Student: The target is P2X purinoceptor 7-like from Clupeocephala: MDPNASFDTEEVEHEYSNAYDGPQPYNYEPARRPRDQEHPRIRRNNGHRREIELWCEENQWRTGQLSWCLCGECQPMTSAVESMCCREVEPFWALVENLTPRPDITCLTLHPGFEACCLNPFVLQIAYMNFRQEHGPLQASRHEQYRYTAYRQVIRWAYGVLGRHIRKPLPSCVVSAIRRQFPEEGGGIYKGFEWPHFGDDQ

The starting nanobody is: QLQLVESGGGLVQAGGSMRLSCAASGFTLIEAAGWHRQAPGKQRELVAKIGRLSIYYDDSVKGRFTISRDNTKNTVYLQMNSLKVEDTAVYYCAALTIEDGEIYDYWGQGTQVTVSS

Predicted complex (target, then binder):
């Protein structure tokens, strides 16, 4: 696989980006909701974001060090919002606890599903095709497309399908594992967690 | 009894090299291990960490120090090259283990590393 090649073309973009979610070709696909006009003055999700921002203000001490790591696989982060261990975030840690039989592993990144669903480029290519069908192509390098898709896979796995303007930060161990698998190709700098912009989807 | 025993410390000239060892006895599974250091009057700081999948180095030692582990000997190593006077500290080995889903930390007693100019 050529790591610098783009999977997207302008012709493919046109065909998929305009598709309405009509009758599903496969009954297992979730129906796409129409993108309604929202009342931007009233947003129920603002409380969740504000809570995270307040937590970050109180937890700036976490940046640049690892005393908070419970799993053994975290890396120091430059922002407080990603300076969390997977064991501290219930939806992520529940993925390990719900395995039968329960594995004796310390970190979500050691979960066999994590490697299969979030680090496998063939799985991520298919997941990216679903993203592109719903949102159009991502203007990014191949490794950026893999990382973005892997982040989306983890969020869907832990939280299910989120609303268009909801984004959840990822634990340090998760981000680090994905970036280790799909590193920056030109020595670029990791920018960290970003809140969504209008029109963005998770 | 679970024990971490450090060795290899001592006096070395600036620019020199030294290897620290941390032998872990009584452990069945070590998930992560690391080296911390504490200079006089300073807080203990993480120098390097090795997990099952990841390695971390503090920026002050990147390119000069290498952490490794030998699971057959249950031992963790810190190879320190191009040593500087600022590397003078007591170096502590730490290990993280899991038992029945619970996390436990273990620490060695420390070994002195002194880098002379």
């Amino acid at each position: 696989m050529d790591p610098n090649a783009s999977f997207d073309t302008e012709e493919v973009e046109h065909e998929y980006s305009n598709a309405y979610d009509g009758p599903q070709p496969y009954n297992y696909e979730p129906a796409r909701r129409p993108r309604d006009q929202e009342h931007p003055r009233i947003r129920r999700n603002n409380g969740h974001r504000r809570e995270i921002e307040l937590w970050c203000e109180e937890n700036q001490w976490r940046t640049g060090q690892l005393s908070w790591c419970l799993c053994g696989e975290c890396q120091p982060m430059t922002s407080a919002v990603e300076s969390m261990c997977c064991r501290e975030v219930e939806p992520f840690w529940a993925l390990v606890e719900n395995l039968t039989p329960r594995p004796d592993i310390t970190c979500l990144t050691l979960h066999p599903g994590f490697e299969a669903c979030c680090l496998n480029p063939f799985v991520l290519q298919i997941a990216y095709m679903n993203f592109r069908q719903e949102h159009g192509p991502l203007q990014a390098s191949r490794h950026e497309q893999y990382r973005y898709t892997a982040y989306r896979q983890v969020i869907r796995w832990a939280y299910g399908v989120l609303g268009r303007h909801i984004r959840k930060p990822l634990p340090s161990c998760v981000v680090s594992a994905i970036r280790r698998q799909f590193p920056e190709e030109g020595g670029g700098i990791y920018k960290g967690f970003e809140w969504p912009h209008f029109g963005d989807d998770q | 009894q679970l024990q971490l025993v450090e060795s290899g410390g001592g006096l070395v000239q600036a620019g020199g090299s030294m290897r620290l060892s941390c032998a872990a006895s009584g452990f069945t599974l070590i998930e992560a291990a690391g080296w911390h250091r504490q200079a006089p009057g300073k807080q203990r700081e993480l120098v390097a960490k090795i997990g099952r999948l990841s390695i971390y180095y503090d920026d002050s030692v990147k390119g000069r120090f290498t952490i490794s582990r030998d699971n057959t000997k249950n031992t963790v190593y810190l190879q320190m090259n191009s040593l500087k006077v600022e590397d003078t500290a007591v170096y502590y080995c730490a290990a993280l283990t899991i038992e029945d889903g619970e996390i436990y930390d273990y620490w060695g007693q420390g070994t002195q590393v002194t880098v002379s100019s």

Tutor: All structures and binding effects here are computed estimates, untested by experiment.

Student: Numbering sequentially along each chain, how does lysine in place of the binder's Arg52 compare with the starting design?

Tutor: It probably matches it, so the start remains the incumbent, our best so far. Either residue at this CDR2 position rests against target Leu110 and hydrogen-bonds through its backbone to target Glu73, suggesting that one long, positive side chain can stand in for the other here. The binder shifts and picks up contacts with target Arg35, to no evident benefit.

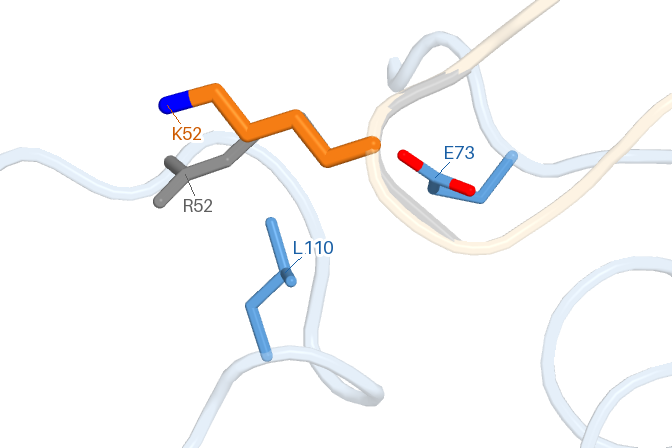
Lysine (orange) in place of Arg52 (gray), with target Glu73 and Leu110 (blue) and the old binder overlaid on the new pose. Throughout, dashed lines are the polar contacts of just the one model drawn; only those that persist from model to model count as bonds in the text.

Student: Does glutamine in place of Gly51 raise, lower or preserve binding?

Tutor: It is predicted to lower it sharply. This CDR2 glycine just grazes target Gly72 and Glu73, and the variant cannot be placed reliably. There may be no room for a side chain.

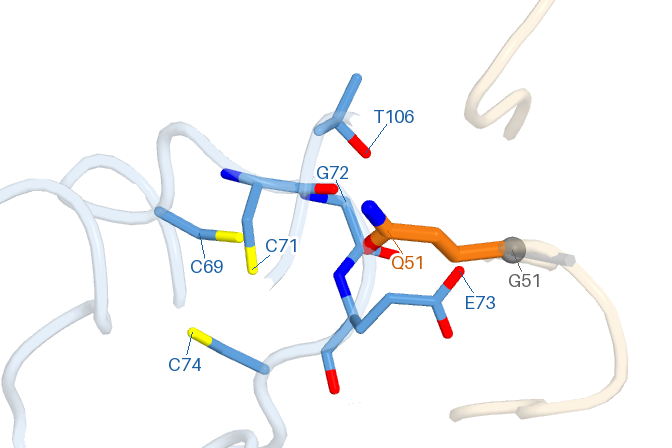
Glutamine in place of Gly51, overlaid on the earlier pose near target Gly72, Glu73 and Cys74.

Student: Suppose valine stands in place of Gly101. Is the binder poorer?

Tutor: Yes, far poorer in the model. Gly101, in CDR3, brushes target Arg87 and Asp104, and with valine no dependable pose emerges. The loop may need a backbone shape that glycine adopts more easily.

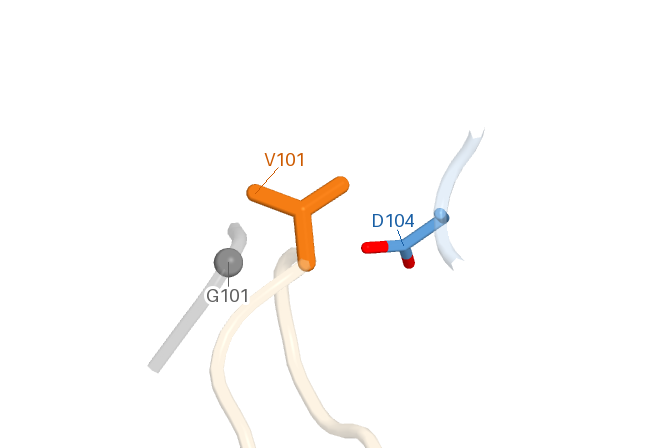
Valine in place of Gly101, overlaid on the earlier pose near target Asp104.

Student: How does leucine in place of Tyr56 compare with the incumbent?

Tutor: It probably underperforms by a wide margin. The CDR2 tyrosine lies against target Leu66 and Pro76, whereas the variant's placement is uncertain. A broad aromatic ring may cover that nonpolar patch better than a smaller, branched side chain.

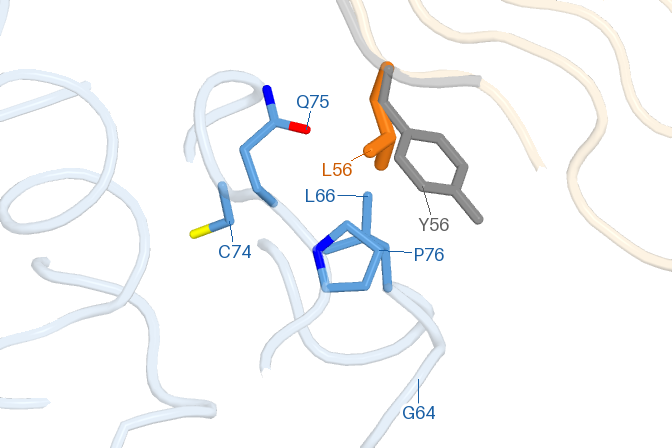
Leucine in place of Tyr56, overlaid on the earlier pose near target Leu66 and Pro76.

Student: What does asparagine in place of Gly51 do to binding?

Tutor: It greatly lowers predicted binding. As with glutamine, there is no trustworthy pose. Shortening the amide side chain doesn't help, which fits a tight space beside target Gly72 and Glu73.

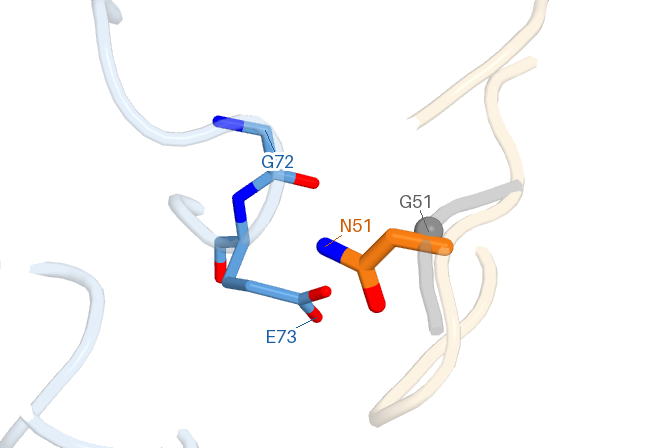
Asparagine in place of Gly51, overlaid on the earlier pose near target Gly72 and Glu73.

Student: Would glutamate in place of Gly101 make a poorer binder?

Tutor: Yes, a much poorer one is expected, again without a reliable pose. Repulsion from target Asp104 could contribute, but uncharged valine also fares badly, so losing glycine is the simpler explanation.

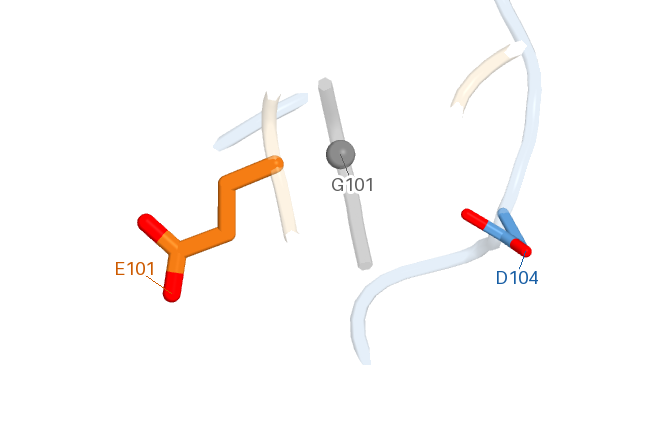
Glutamate in place of Gly101, overlaid on the earlier pose near target Asp104.

Student: How does histidine in place of Arg52 measure up?

Tutor: It probably falls short of the incumbent. Its pose is too uncertain to tell whether the contacts with target Glu73 and Leu110 survive. Histidine is shorter and mostly neutral, so it may lack the reach or charge that arginine and lysine share.

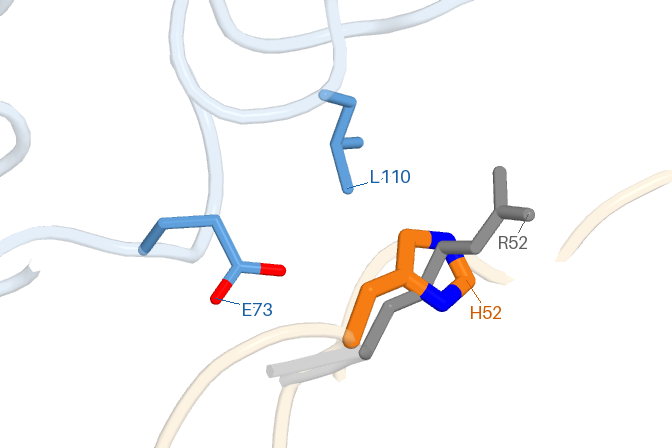
Histidine in place of Arg52, overlaid on the earlier pose near target Glu73 and Leu110.

Student: Does proline in place of Ile103 raise, lower or preserve binding?

Tutor: It raises predicted binding, and this variant becomes the incumbent. The CDR3 isoleucine touches target Arg87 and Thr106; with proline, the binder shifts and this position meets target Leu70 instead. Proline's ring offers a compact nonpolar surface and restricts the backbone, which may hold the loop in a suitable shape.

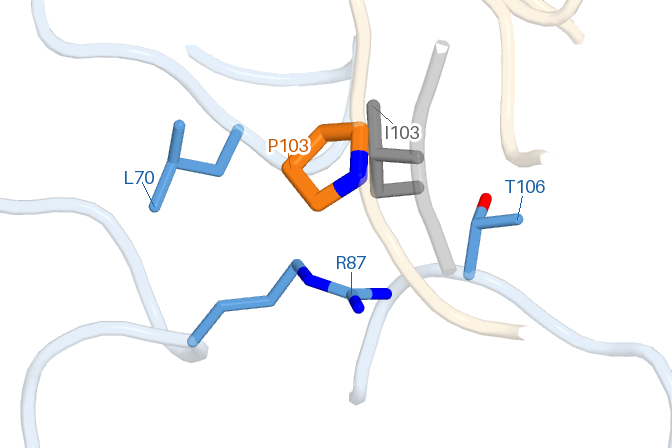
Proline in place of Ile103, with target Leu70, Arg87 and Thr106.

Student: How does valine in place of Ile55 compare with that new incumbent?

Tutor: It probably does about as well, and isoleucine stays. This CDR2 residue only skims target Gln75, and valine, in a shifted pose, makes no lasting contact. Trimming so peripheral a side chain seems to cost little.

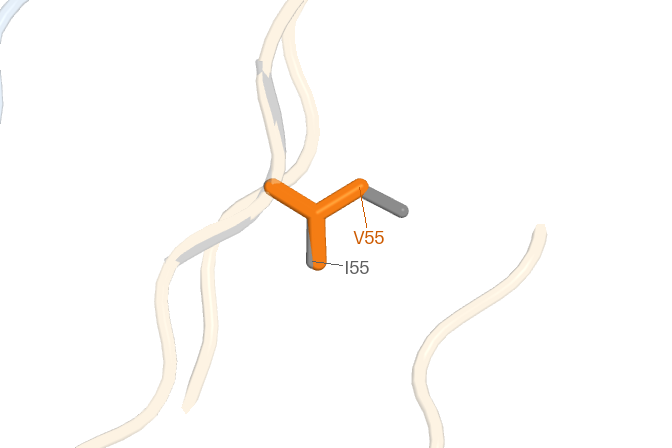
Valine in place of Ile55, with the old binder overlaid on the new pose and no target residue near enough to draw.

Student: Which way, if any, does serine in place of Glu31 move binding?

Tutor: Upward, by prediction, so serine is carried forward with Pro103. The CDR1 glutamate touches and hydrogen-bonds to target Thr106, while serine only touches it. However, the binder resettles: its Leu29 reaches Thr106, and its Arg52 gains hydrogen bonds to that threonine and the backbone of target Asp104. A small, neutral residue may let its neighbors approach more closely.

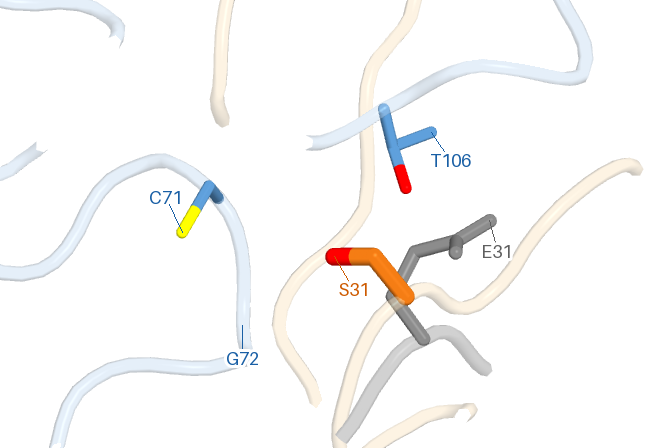
Serine in place of Glu31, with target Cys71, Gly72 and Thr106.

Student: Suppose the binder has arginine in place of Gly101. Is it poorer?

Tutor: Yes, it is modeled as poorer. The backbone at this position now hydrogen-bonds to target Arg87. Arginine keeps that bond but brings its positive charge near target Arg102, and in the altered pose binder Leu29 and Arg52 lose their contacts with target Thr106. Repulsion may contribute, though setbacks with neutral, negative and positive replacements suggest a need for glycine itself.

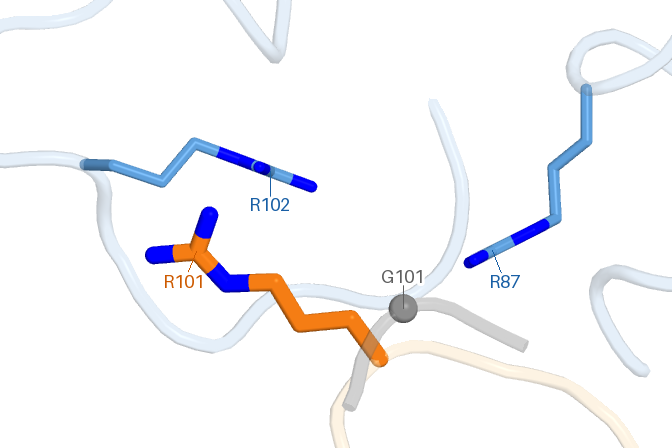
Arginine in place of Gly101, with target Arg87 and Arg102.

Student: How does lysine in place of the binder's Pro103 fare against the incumbent?

Tutor: It probably underperforms. Lysine retains the contact with target Leu70, leans on Cys69 and hydrogen-bonds to the target backbone at Ser67 and Cys69. Despite further gains elsewhere, binder Leu29, Ser31 and Arg52 all lose contacts with target Thr106, which may outweigh the additions.

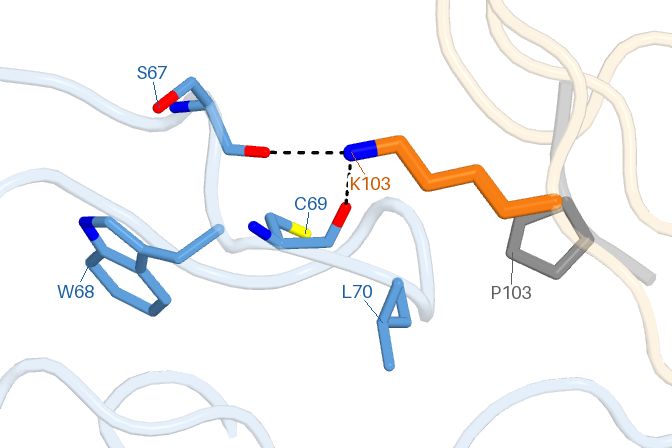
Lysine in place of Pro103, with target Ser67, Cys69 and Leu70 and the old binder overlaid on the new pose.

Student: Does tyrosine in place of Leu53 strengthen, weaken or preserve binding?

Tutor: It is expected to weaken it greatly. The CDR2 leucine nestles against target Thr109 and Leu110, with its backbone bonded to target Glu73. Tyrosine keeps only the Leu110 contact. The binder moves and engages target Arg32 and Arg35, but its Arg52 loses the bonds to target Asp104 and Thr106, and its Leu96 leaves target Leu70. The ring may be too bulky for this spot.

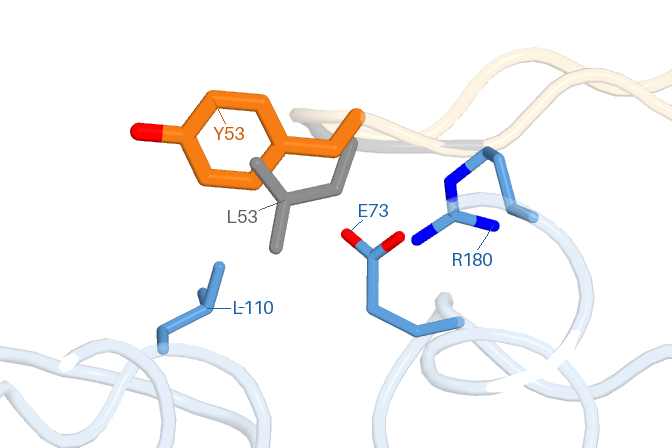
Tyrosine in place of Leu53, with target Glu73, Leu110 and Arg180 and the old binder overlaid on the new pose.

Student: Would arginine in place of Asp105 make a poorer binder?

Tutor: No, a better one is predicted, and it becomes the incumbent, retaining Ser31 and Pro103. The CDR3 aspartate has no stable contact with the target, whereas arginine hydrogen-bonds to the backbone of target Cys69. Binder Leu53 also gains packing against target Glu73. Arginine's length and hydrogen-bond donors plausibly suit a backbone carbonyl that aspartate cannot use.

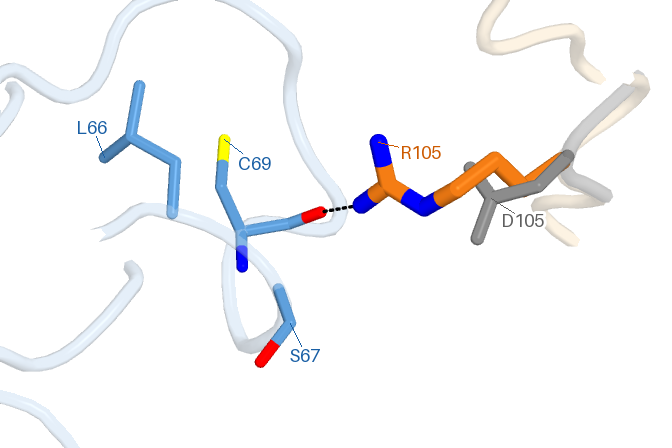
Arginine in place of Asp105, with target Leu66, Ser67 and Cys69.

Student: How does isoleucine in place of Arg52 compare?

Tutor: It probably falls far behind the incumbent. Isoleucine preserves the backbone bond to target Glu73 and the packing against Leu110, but its nonpolar side chain cannot hydrogen-bond to target Thr106 or the Asp104 backbone. With no other contacts changing, those bonds are the likely difference.

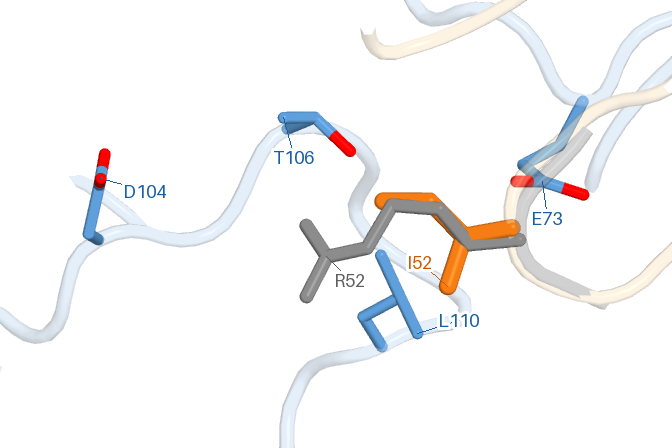
Isoleucine in place of Arg52, with target Glu73, Asp104, Thr106 and Leu110.

Student: What does methionine in place of the binder's Pro103 do to binding?

Tutor: It lowers it in the model. Methionine still touches target Leu70 and adds Arg87, but binder Leu29, Leu53 and Leu96 lose their packing against target Thr106, Glu73 and Cys71, respectively. Isoleucine, lysine and methionine all trail proline, suggesting that loop shape matters more here than reach.

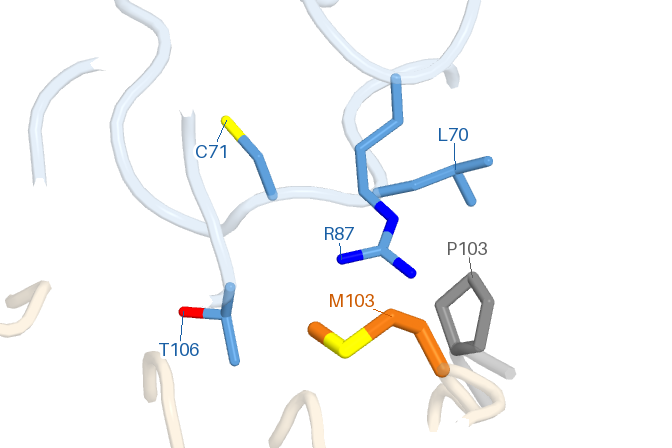
Methionine in place of Pro103, with target Leu70, Cys71, Arg87 and Thr106.

Student: Suppose arginine sits in place of Ser54. Is the binder poorer?

Tutor: Yes, it is predicted to be far poorer. The CDR2 serine hydrogen-bonds to target Glu73 through both backbone and side chain. Arginine keeps the backbone bond, forms a salt bridge with Glu73 and bonds to its backbone, and also reaches target Thr109, Ser176 and Ala177. These contacts look favorable and don't explain the drop.

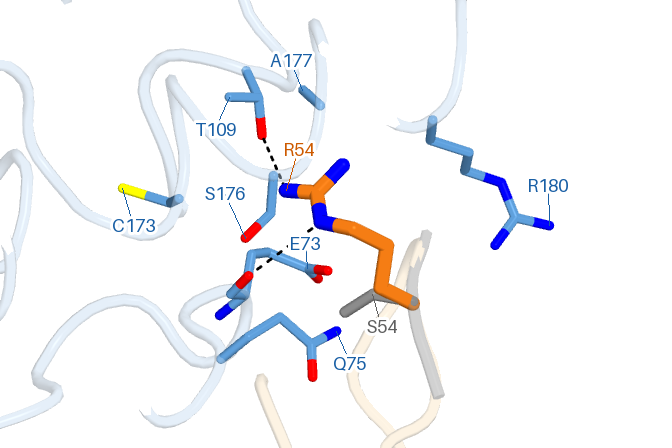
Arginine in place of Ser54, with target Glu73, Thr109, Ser176 and Ala177.

Student: Which design ranks highest across the trials?

Tutor: The one with serine in place of Glu31, proline in place of Ile103 and arginine in place of Asp105. Its predicted binding is far better than the start's, and its interface is modeled with confidence. Its sequence is: QLQLVESGGGLVQAGGSMRLSCAASGFTLISAAGWHRQAPGKQRELVAKIGRLSIYYDDSVKGRFTISRDNTKNTVYLQMNSLKVEDTAVYYCAALTIEDGEPYRYWGQGTQVTVSS

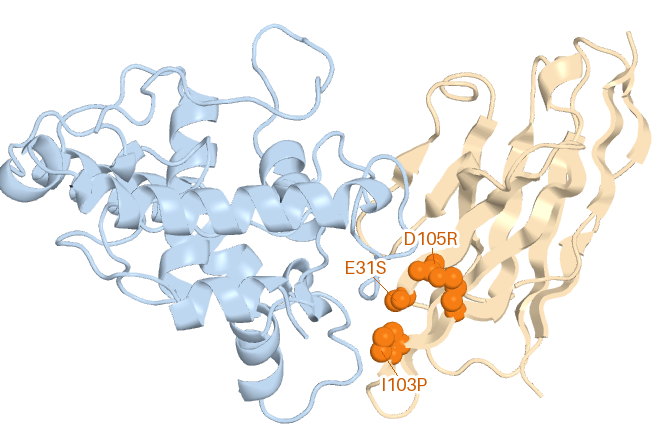
The whole final complex, with the target pale blue, the binder pale orange and the side chains that differ from the start as orange spheres.

Student: What does this target want from a binder?

Tutor: The predictions favor a close fit around the target loop from Cys69 to Cys74. In CDR2, Lys49 bonds to the backbone of target Gly72 and Cys74, while binder residues 52 to 54 hold target Glu73 through their own backbone. The preferred side chains are a long hydrogen-bond donor at 52, reaching target Asp104 and Thr106, a medium-sized nonpolar leucine at 53, a small serine at 54 and an aromatic tyrosine at 56 against target Pro76.

In CDR1, they favor a small, neutral residue at 31, which joins binder Leu29 against target Thr106. In CDR3, they favor proline at 103, which shares target Leu70 with binder Leu96, and arginine at 105 to reach the backbone of target Cys69.

They argue against replacing the binder's Gly51 or Gly101, enlarging positions 53 or 54, and shortening positions 52 or 56. They also caution against choosing a side chain just for its extra contacts, especially when these come at the expense of the network around target Thr106.